A tyrosine on a loop between a helix and a strand was the landmark of our site. Around it lay exposed backbone, hydrophobic side chains and several charges, all belonging to a reverse transcriptase-like protein from Tissierellia.

Here is that target: MIKAYLTWISTPYEGEDMEIRYRIFKDEELIVKESIFEEYTKPALCGLVSMSKLLKELEKHIKDEIVVVINDGALFEMLNGTSRTKKEEVQYLGHKVRKAIDKFYNIRIENISGNHLEIQEWSNILKP

And here is the nanobody we started from: DVQLQESGGGLVQAGGSLRLSCAASGSLNPNDNRGWWRQAPGKEREFVARISPSGSIILADSVKGRFTISIDSAENTLALQMNRLKPEDTAVYYCFAGLFGEYWGQGTQVTVSS

Folding the sequences together gives this model.
């Protein structure tokens, strides 16, 4: 089983980079530790951009059982279709990310926001 | 709460056909995937087929050309049509729903005699 942990660190300052971090485990063994720096991205799009980058890396495991762990309710709602956003840019990128997910045999997205013990573990895994 | 229940399993001779169905008691997230896995005794569970909300279908190589996955819109049930069955298709077949949730049925036995 593949287990991936994803976060991003955005900035309010135009001209500064956003950092995308992910850690990928195969059968509890760390196989990928990455930090990607992207040019400034509007806060509303950061989660979708970050998920898109992780999904590209996960294509190497497209037939495997995959769990992606996030700590962000807004991203989770954008992906699961319960977001009420009317911003066309967010809806468009959300649609593209959902189509990328369709390539995977068995992938799950878990949102751990509100679960204190899981958030602590998630944060430790995603340290620099 | 969502519960999944399989039906349509049984005993069939090699070369025969079976149709499995999966009913949900509750509301699934409309953006969840739906699919089938199987487990033979002493083996790890094996992916069989998955259909996405967009209608995108993935079949395991071992069942391509023999199995068809579909959703019956009239009854809102997941189906697996299994044709040209082989003894190696013998397993417990599990209905699955999830991308954002994780729901498993209790399984239905399919036995293919040679």
């Amino acid at each position: 089983m593949i287990k991936a942990y994803l976060t991003w660190i955005s900035t309010p300052y135009e001209g500064e980079d956003m950092e995308i971090r992910y850690r990928i485990f195969k059968d509890e063994e760390l196989i990928v530790k990455e930090s990607i720096f992207e040019e400034y991205t509007k806060p509303a799009l950061c989660g979708l951009v970050s998920m898109s980058k992780l999904l590209k890396e996960l294509e190497k495991h497209i037939k495997d059982e995959i769990v992606v762990v996030i700590n962000d309710g807004a991203l989770f709602e954008m992906l699961n279709g319960t977001s009420r956003t009317k911003k066309e840019e967010v809806q468009y990128l959300g649609h593209k990310v959902r189509k990328a997910i369709d390539k995977f045999y068995n992938i799950r997205i878990e949102n751990i926001s509100g679960n204190h013990l899981e958030i602590q573990e998630w944060s430790n895994i995603l340290k620099p | 709460d969502v519960q999944l229940q399989e039906s349509g399993g049984g005993l069939v001779q090699a070369g025969g056909s079976l149709r499995l169905s999966c009913a949900a008691s509750g509301s699934l997230n409309p953006n969840d995937n739906r699919g089938w896995w199987r487990q033979a005794p002493g083996k790890e569970r094996e992916f069989v087929a998955r259909i996405s909300p967009s209608g995108s279908i993935i079949l395991a190589d071992s069942v391509k050309g023999r199995f068809t996955i579909s959703i019956d819109s009239a009854e809102n049930t997941l189906a697996l049509q299994m044709n040209r069955l082989k003894p190696e298709d013998t397993a417990v077949y599990y209905c699955f729903a999830g991308l954002f949730g994780e729901y498993w049925g209790q399984g239905t036995q399919v036995t293919v005699s040679s």

Every structure and binding effect that follows was computed, not measured. Numbering runs sequentially along each chain, with no antibody scheme.

In the starting model, that tyrosine, the target's Y105, lay against the binder's F47 and I58. From CDR3, L99 and F100 reached hydrophobic target residues, while CDR1 met the target's N80 and CDR2 its D102. The binder's framework added salt bridges, from R45 to target E65 and from D61 to target K63.

## Candidate 1

We began with three substitutions in the binder: S52->K, F100->H and E102->D. S52 in CDR2 grazed the target's D102. In CDR3, F100 rested on target F76, L79, N80 and I109, and E102 formed a salt bridge with target R108.

The combination was predicted to diminish binding sharply, and the starting sequence remained our working design. No reliable pose emerged. Polar histidine may have suited the greasy patch poorly, although any of the three could have contributed.

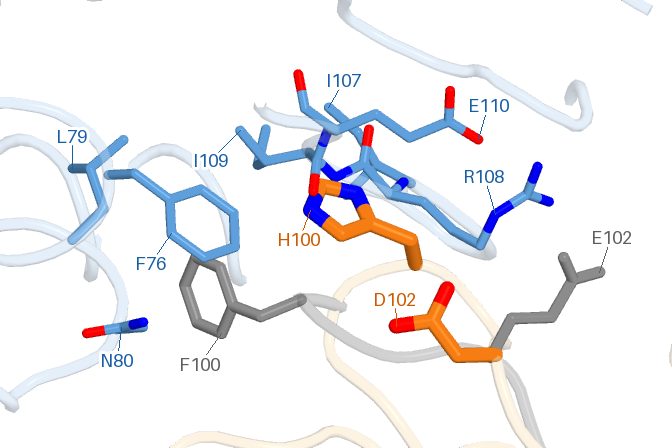
F100->H and E102->D laid onto the earlier pose near target F76, L79, R108 and I109, with old side chains gray, new ones orange and target residues blue. Each close-up shows one of several predicted models, with close polar atoms joined by dashes; a bond that most other predictions lack is treated as absent in the text.

## Candidate 2

Next came P53->G in CDR2 and G98->S in CDR3. The proline had no lasting contact with the target, and the glycine only brushed the target's I107.

The modelled interface improved, and this became the working design. G53 still made no steady contact, while S98 lightly touched target N106 and I107. Such small differences in contact did not explain the gain.

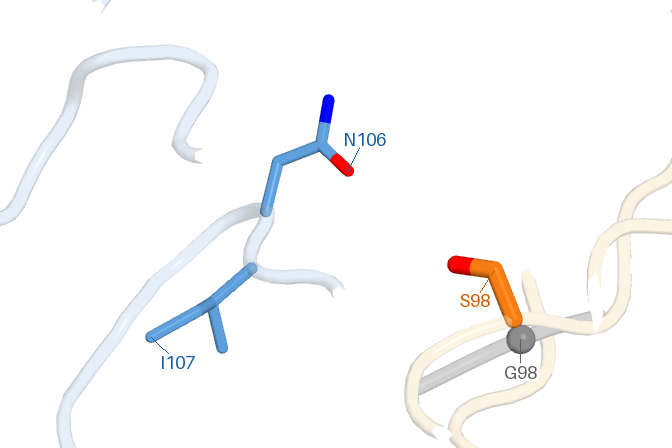
G98->S beside the target's N106 and I107.

## Candidate 3

In CDR1, we had a single substitution, N31->R. The asparagine had been hydrogen-bonded to the backbone of the target's N80.

Arginine was predicted to boost binding, and we carried it forward. It hydrogen-bonded to the backbone of target M78 and L79 and lay against N80, G81 and R98. Its length and multiple hydrogen-bond donors probably let it reach more backbone carbonyls, apparently outweighing the nearby positive charge of the target's R98.

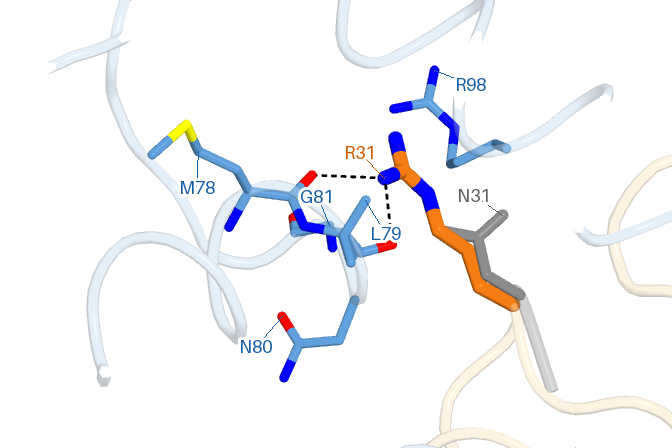
N31->R among the target's M78, L79, N80, G81 and R98.

## Candidate 4

Back in CDR3, L99->Y came with F100->D. L99 had nestled against the target's I101, I107 and I109, sharing a backbone hydrogen bond with I109. F100 had covered target F76, L79, N80 and I109.

The modelled interface deteriorated severely, and neither was kept. The binder could not be placed with confidence. A charged aspartate against hydrophobic side chains was a plausible cost, and tyrosine may have crowded the isoleucines.

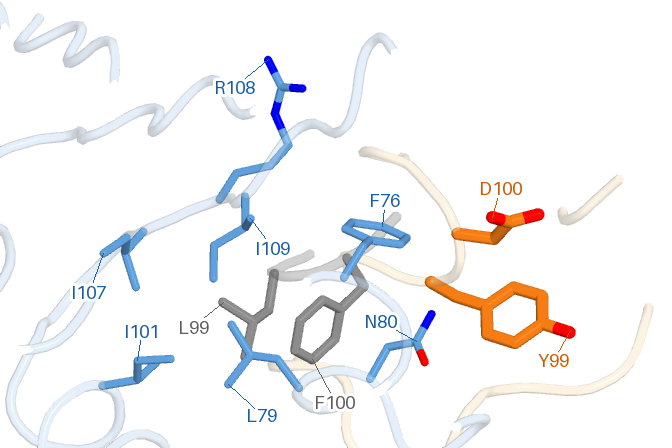
L99->Y and F100->D superimposed on the earlier pose, near target F76, L79, I101, I107 and I109.

## Candidate 5

This candidate combined S54->A in CDR2 with S98->D and F100->P in CDR3. S54 had hydrogen-bonded to the target's D102, S98 had skimmed its N106 and I107, and F100 had occupied the patch around its F76 and L79.

Predicted binding diminished greatly, so the working design stood. With no trustworthy pose, we could only reason from chemistry: alanine removed a hydrogen-bonding hydroxyl, aspartate added a charge, and proline both took away an aromatic ring and constrained the loop.

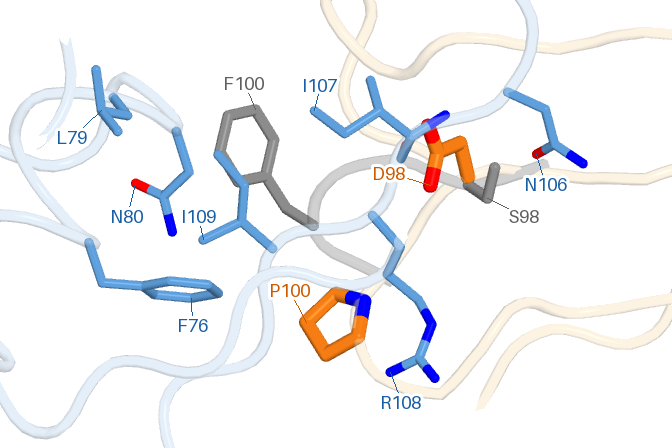
F100->P and S98->D placed on the earlier pose, with target F76, L79, N106 and I107.

## Candidate 6

Then we had D32->E in CDR1, I57->T in CDR2 and E102->Q in CDR3. Of the old residues, only E102 had consistently touched the target, through packing and a salt bridge with R108.

Together they were predicted to boost binding, and all three entered the working design. Q102 still leaned on target R108 without the salt bridge, E32 and T57 made no steady contact, and the binder's F100 lost touch with target I109. The contacts offered no reason for the gain, but the salt bridge was evidently dispensable in this setting.

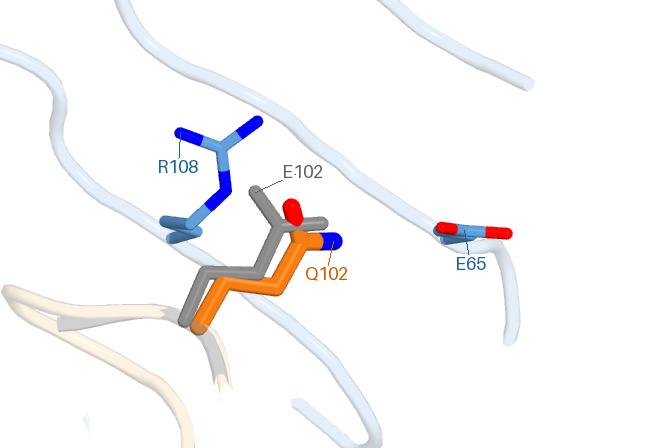
E102->Q with the target's E65 and R108.

## Candidate 7

Here N29->K and N33->L in CDR1 accompanied L99->F in CDR3. N29 had hydrogen-bonded to the backbone of target N80, N33 had just reached target I107, and L99 had sat among the target's three isoleucines.

The modelled interface deteriorated badly, and we kept the working design. There was no dependable pose to inspect. Lysine may have broken the hydrogen bond, or phenylalanine may have been too bulky, but the effects could not be separated.

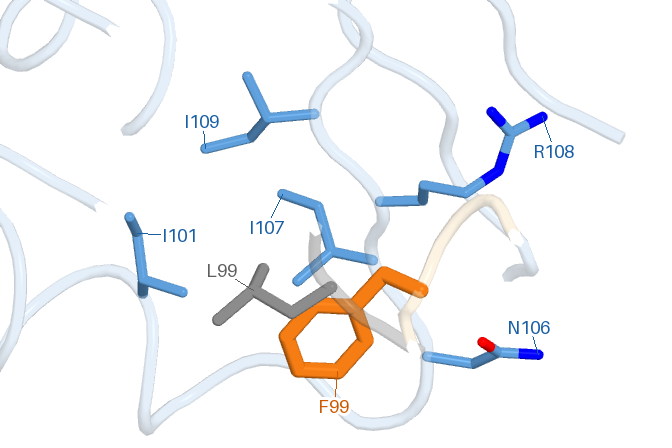
L99->F overlaid on the earlier pose, beside target I101, I107 and I109.

## Candidate 8

Now consider R31->L and N33->A in CDR1, with S56->G in CDR2. R31 had bonded to the backbone of target M78 and L79, N33 had grazed target I107, and S56 had rested against target D102.

This set was predicted to diminish binding and was dropped. L31 touched only the target's N80, while A33 and G56 had no stable contacts. Target I109 regained the binder's F100 but lost its packing with L99. Since a leucine side chain cannot donate hydrogen bonds, losing arginine's was a likely part of the cost.

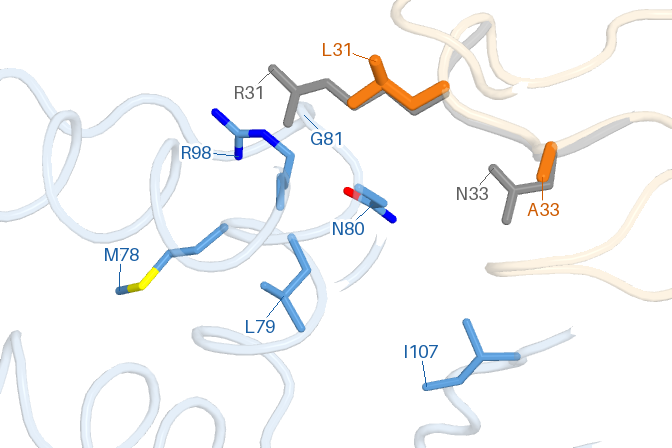
R31->L and N33->A near the target's M78, L79, N80 and I107.

## Candidate 9

The next substitutions were R31->K, S98->D and L99->F. R31 had held the target's backbone at M78 and L79, S98 had brushed its I107 and R108, and L99 had contacted its isoleucine cluster.

Predicted binding diminished steeply, and none was retained. Yet D98 gained a salt bridge with target R108, and F99 preserved leucine's contacts. K31 lay against target N80 and G81 but lacked arginine's hydrogen bonds. That loss may have mattered, though the contacts hardly explained so large a decline.

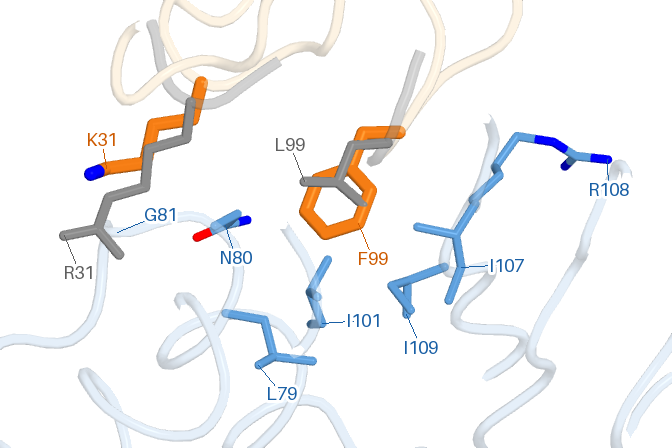
L99->F and R31->K with target N80, G81, I101, I107 and I109.

## Candidate 10

Within CDR1, N29->S was paired with R31->F. Both old residues had hydrogen-bonded to the target's backbone, N29 at N80 and R31 at M78 and L79.

The modelled interface deteriorated, leaving the working design in place. Serine maintained the bond to target N80. Phenylalanine lay against target N80, G81 and R98, as arginine had, but made no hydrogen bonds. This suggested that packing alone was a poor replacement at binder position 31, although serine's share remained unknown.

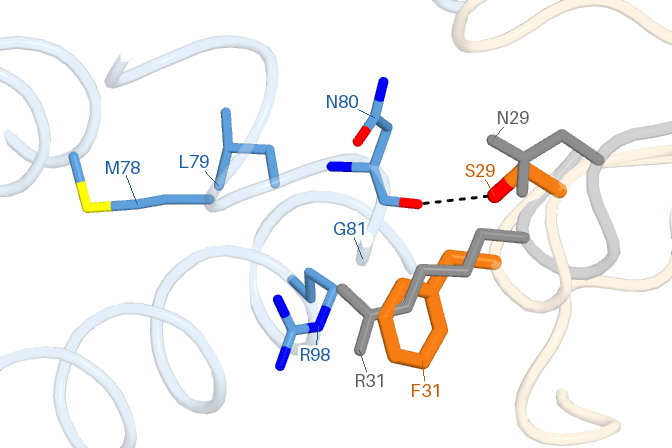
R31->F and N29->S beside target M78, L79, N80, G81 and R98.

## Candidate 11

We returned to CDR3 with L99->D and F100->Q. The leucine had engaged target I101, I107 and I109, and the phenylalanine target F76, L79 and N80.

The pair was predicted to diminish binding drastically and was set aside. No convincing pose was found. Both new side chains would have had to shed water to sit on a largely nonpolar surface, probably with little in return.

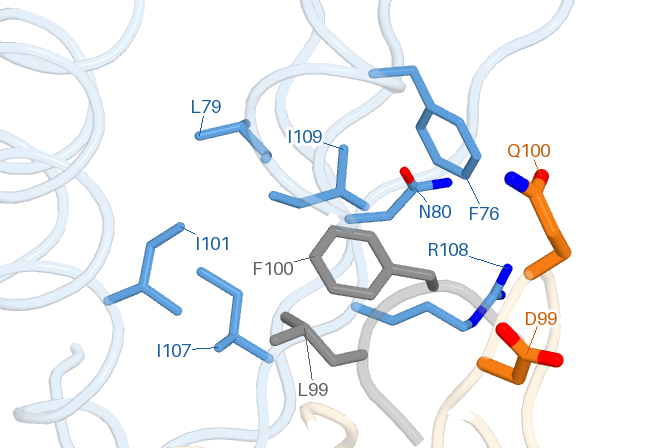
F100->Q and L99->D mapped onto the earlier pose, near target F76, L79, I101, I107 and I109.

## Candidate 12

In CDR2, R50->N came with S56->W. R50 had hydrogen-bonded to the backbone of target D102 and F104, and S56 had touched that same D102.

Here the modelled interface deteriorated, and we kept neither. N50 scarcely reached target Y105. The binder's W56 and S52 rested on target D102, and its I58 picked up target K103. However, both framework salt bridges disappeared, along with the contact between binder Q102 and target R108. Such distant losses hinted that the binder had shifted, through losing the arginine anchor or accommodating tryptophan.

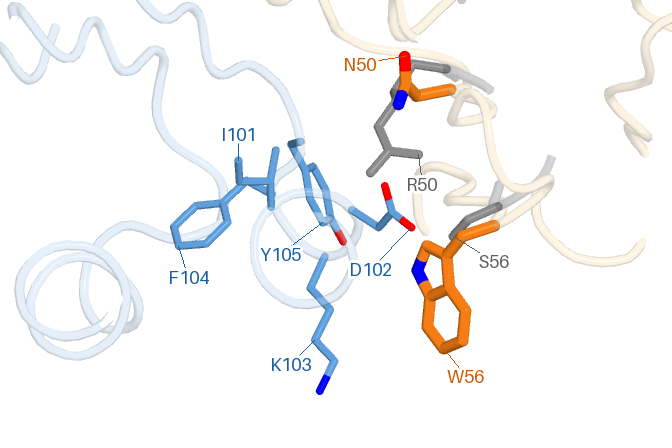
R50->N and S56->W alongside target D102, K103, F104 and Y105.

## Candidate 13

S56->H then came alone, replacing the CDR2 serine that lay against the target's D102.

Predicted binding was essentially unchanged, so serine stayed. Histidine kept the contact and added a hydrogen bond to the backbone of target D102. Perhaps that bond merely replaced one with water, giving little net benefit.

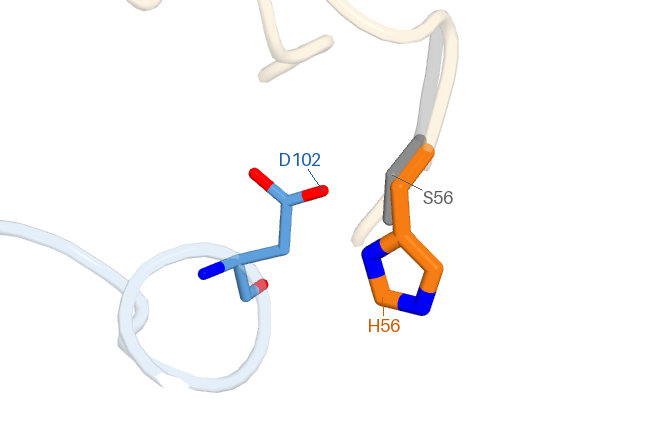
S56->H next to the target's D102.

## Candidate 14

This candidate carried S54->Y and I58->D in CDR2, plus F100->D in CDR3. S54 had bonded to target D102, I58 had leaned on target Y105, and F100 had covered target F76, L79 and N80.

The modelled interface deteriorated dramatically, and the working design held. The pose was too uncertain to read. Two hydrophobic contact residues had become charged and a small hydrogen-bonding one had become bulky, so there were several plausible causes.

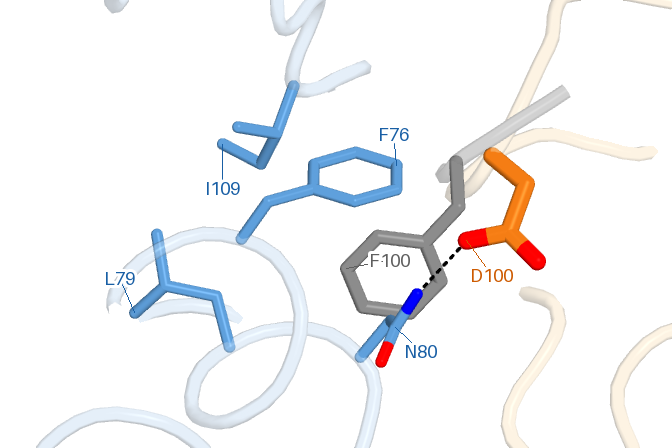
F100->D with the target's F76, L79, N80 and I109.

## Candidate 15

With I58->P, the only change was to the CDR2 isoleucine resting on the target's Y105.

Proline was predicted to diminish binding and was not adopted. It still touched target Y105, whose backbone gained a hydrogen bond from the binder's R50. But binder S56 lost contact with target D102, and binder K64 came near the like-charged target K63. Proline may have distorted the local backbone and altered how the binder sat.

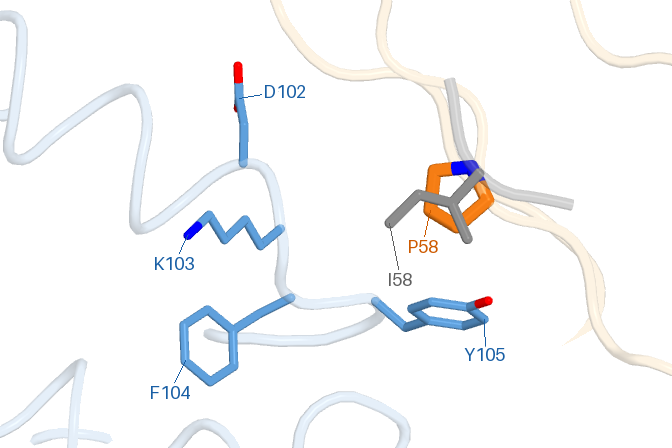
I58->P near target D102, K103, F104 and Y105.

## What the predictions favored

The best design overall was candidate 6: DVQLQESGGGLVQAGGSLRLSCAASGSLNPRENRGWWRQAPGKEREFVARISGSGSTILADSVKGRFTISIDSAENTLALQMNRLKPEDTAVYYCFASLFGQYWGQGTQVTVSS

It carried N31->R, D32->E, P53->G, I57->T, G98->S and E102->Q. Together these were predicted to boost binding greatly over the start, with a confidently modelled interface. Only N31->R was tested alone.

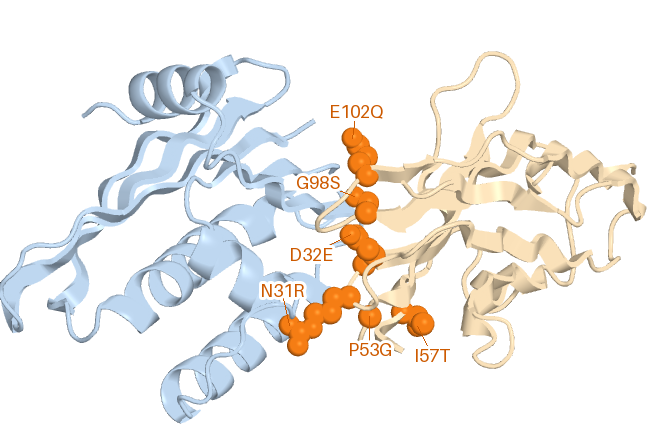
The whole final complex, with the target pale blue, the binder pale orange and side chains that differ from the start as orange spheres.

So what did this target want? The predictions favored a hydrophobic pair in CDR3: leucine at 99 against target I101, I107 and I109, and phenylalanine at 100 against target F76, L79 and N80. Every candidate that altered either fared far worse, though always with other substitutions present.

They also favored arginines that could reach the target's backbone, from binder position 31 to M78 and L79 and, less certainly, from position 50 to D102 and F104. In the best model, the binder's I58 and F47 lay against target Y105, its serines at 52, 54 and 56 gathered around target D102, and its framework kept both salt bridges. Binder position 56 tolerated histidine, and position 102 did not need a charge.

The changes to avoid, on these predictions, were polar or charged residues at binder positions 99 and 100, possibly aromatics at 99, proline at 58, and side chains at 31 or 50 that gave up arginine's hydrogen bonds to the target's backbone.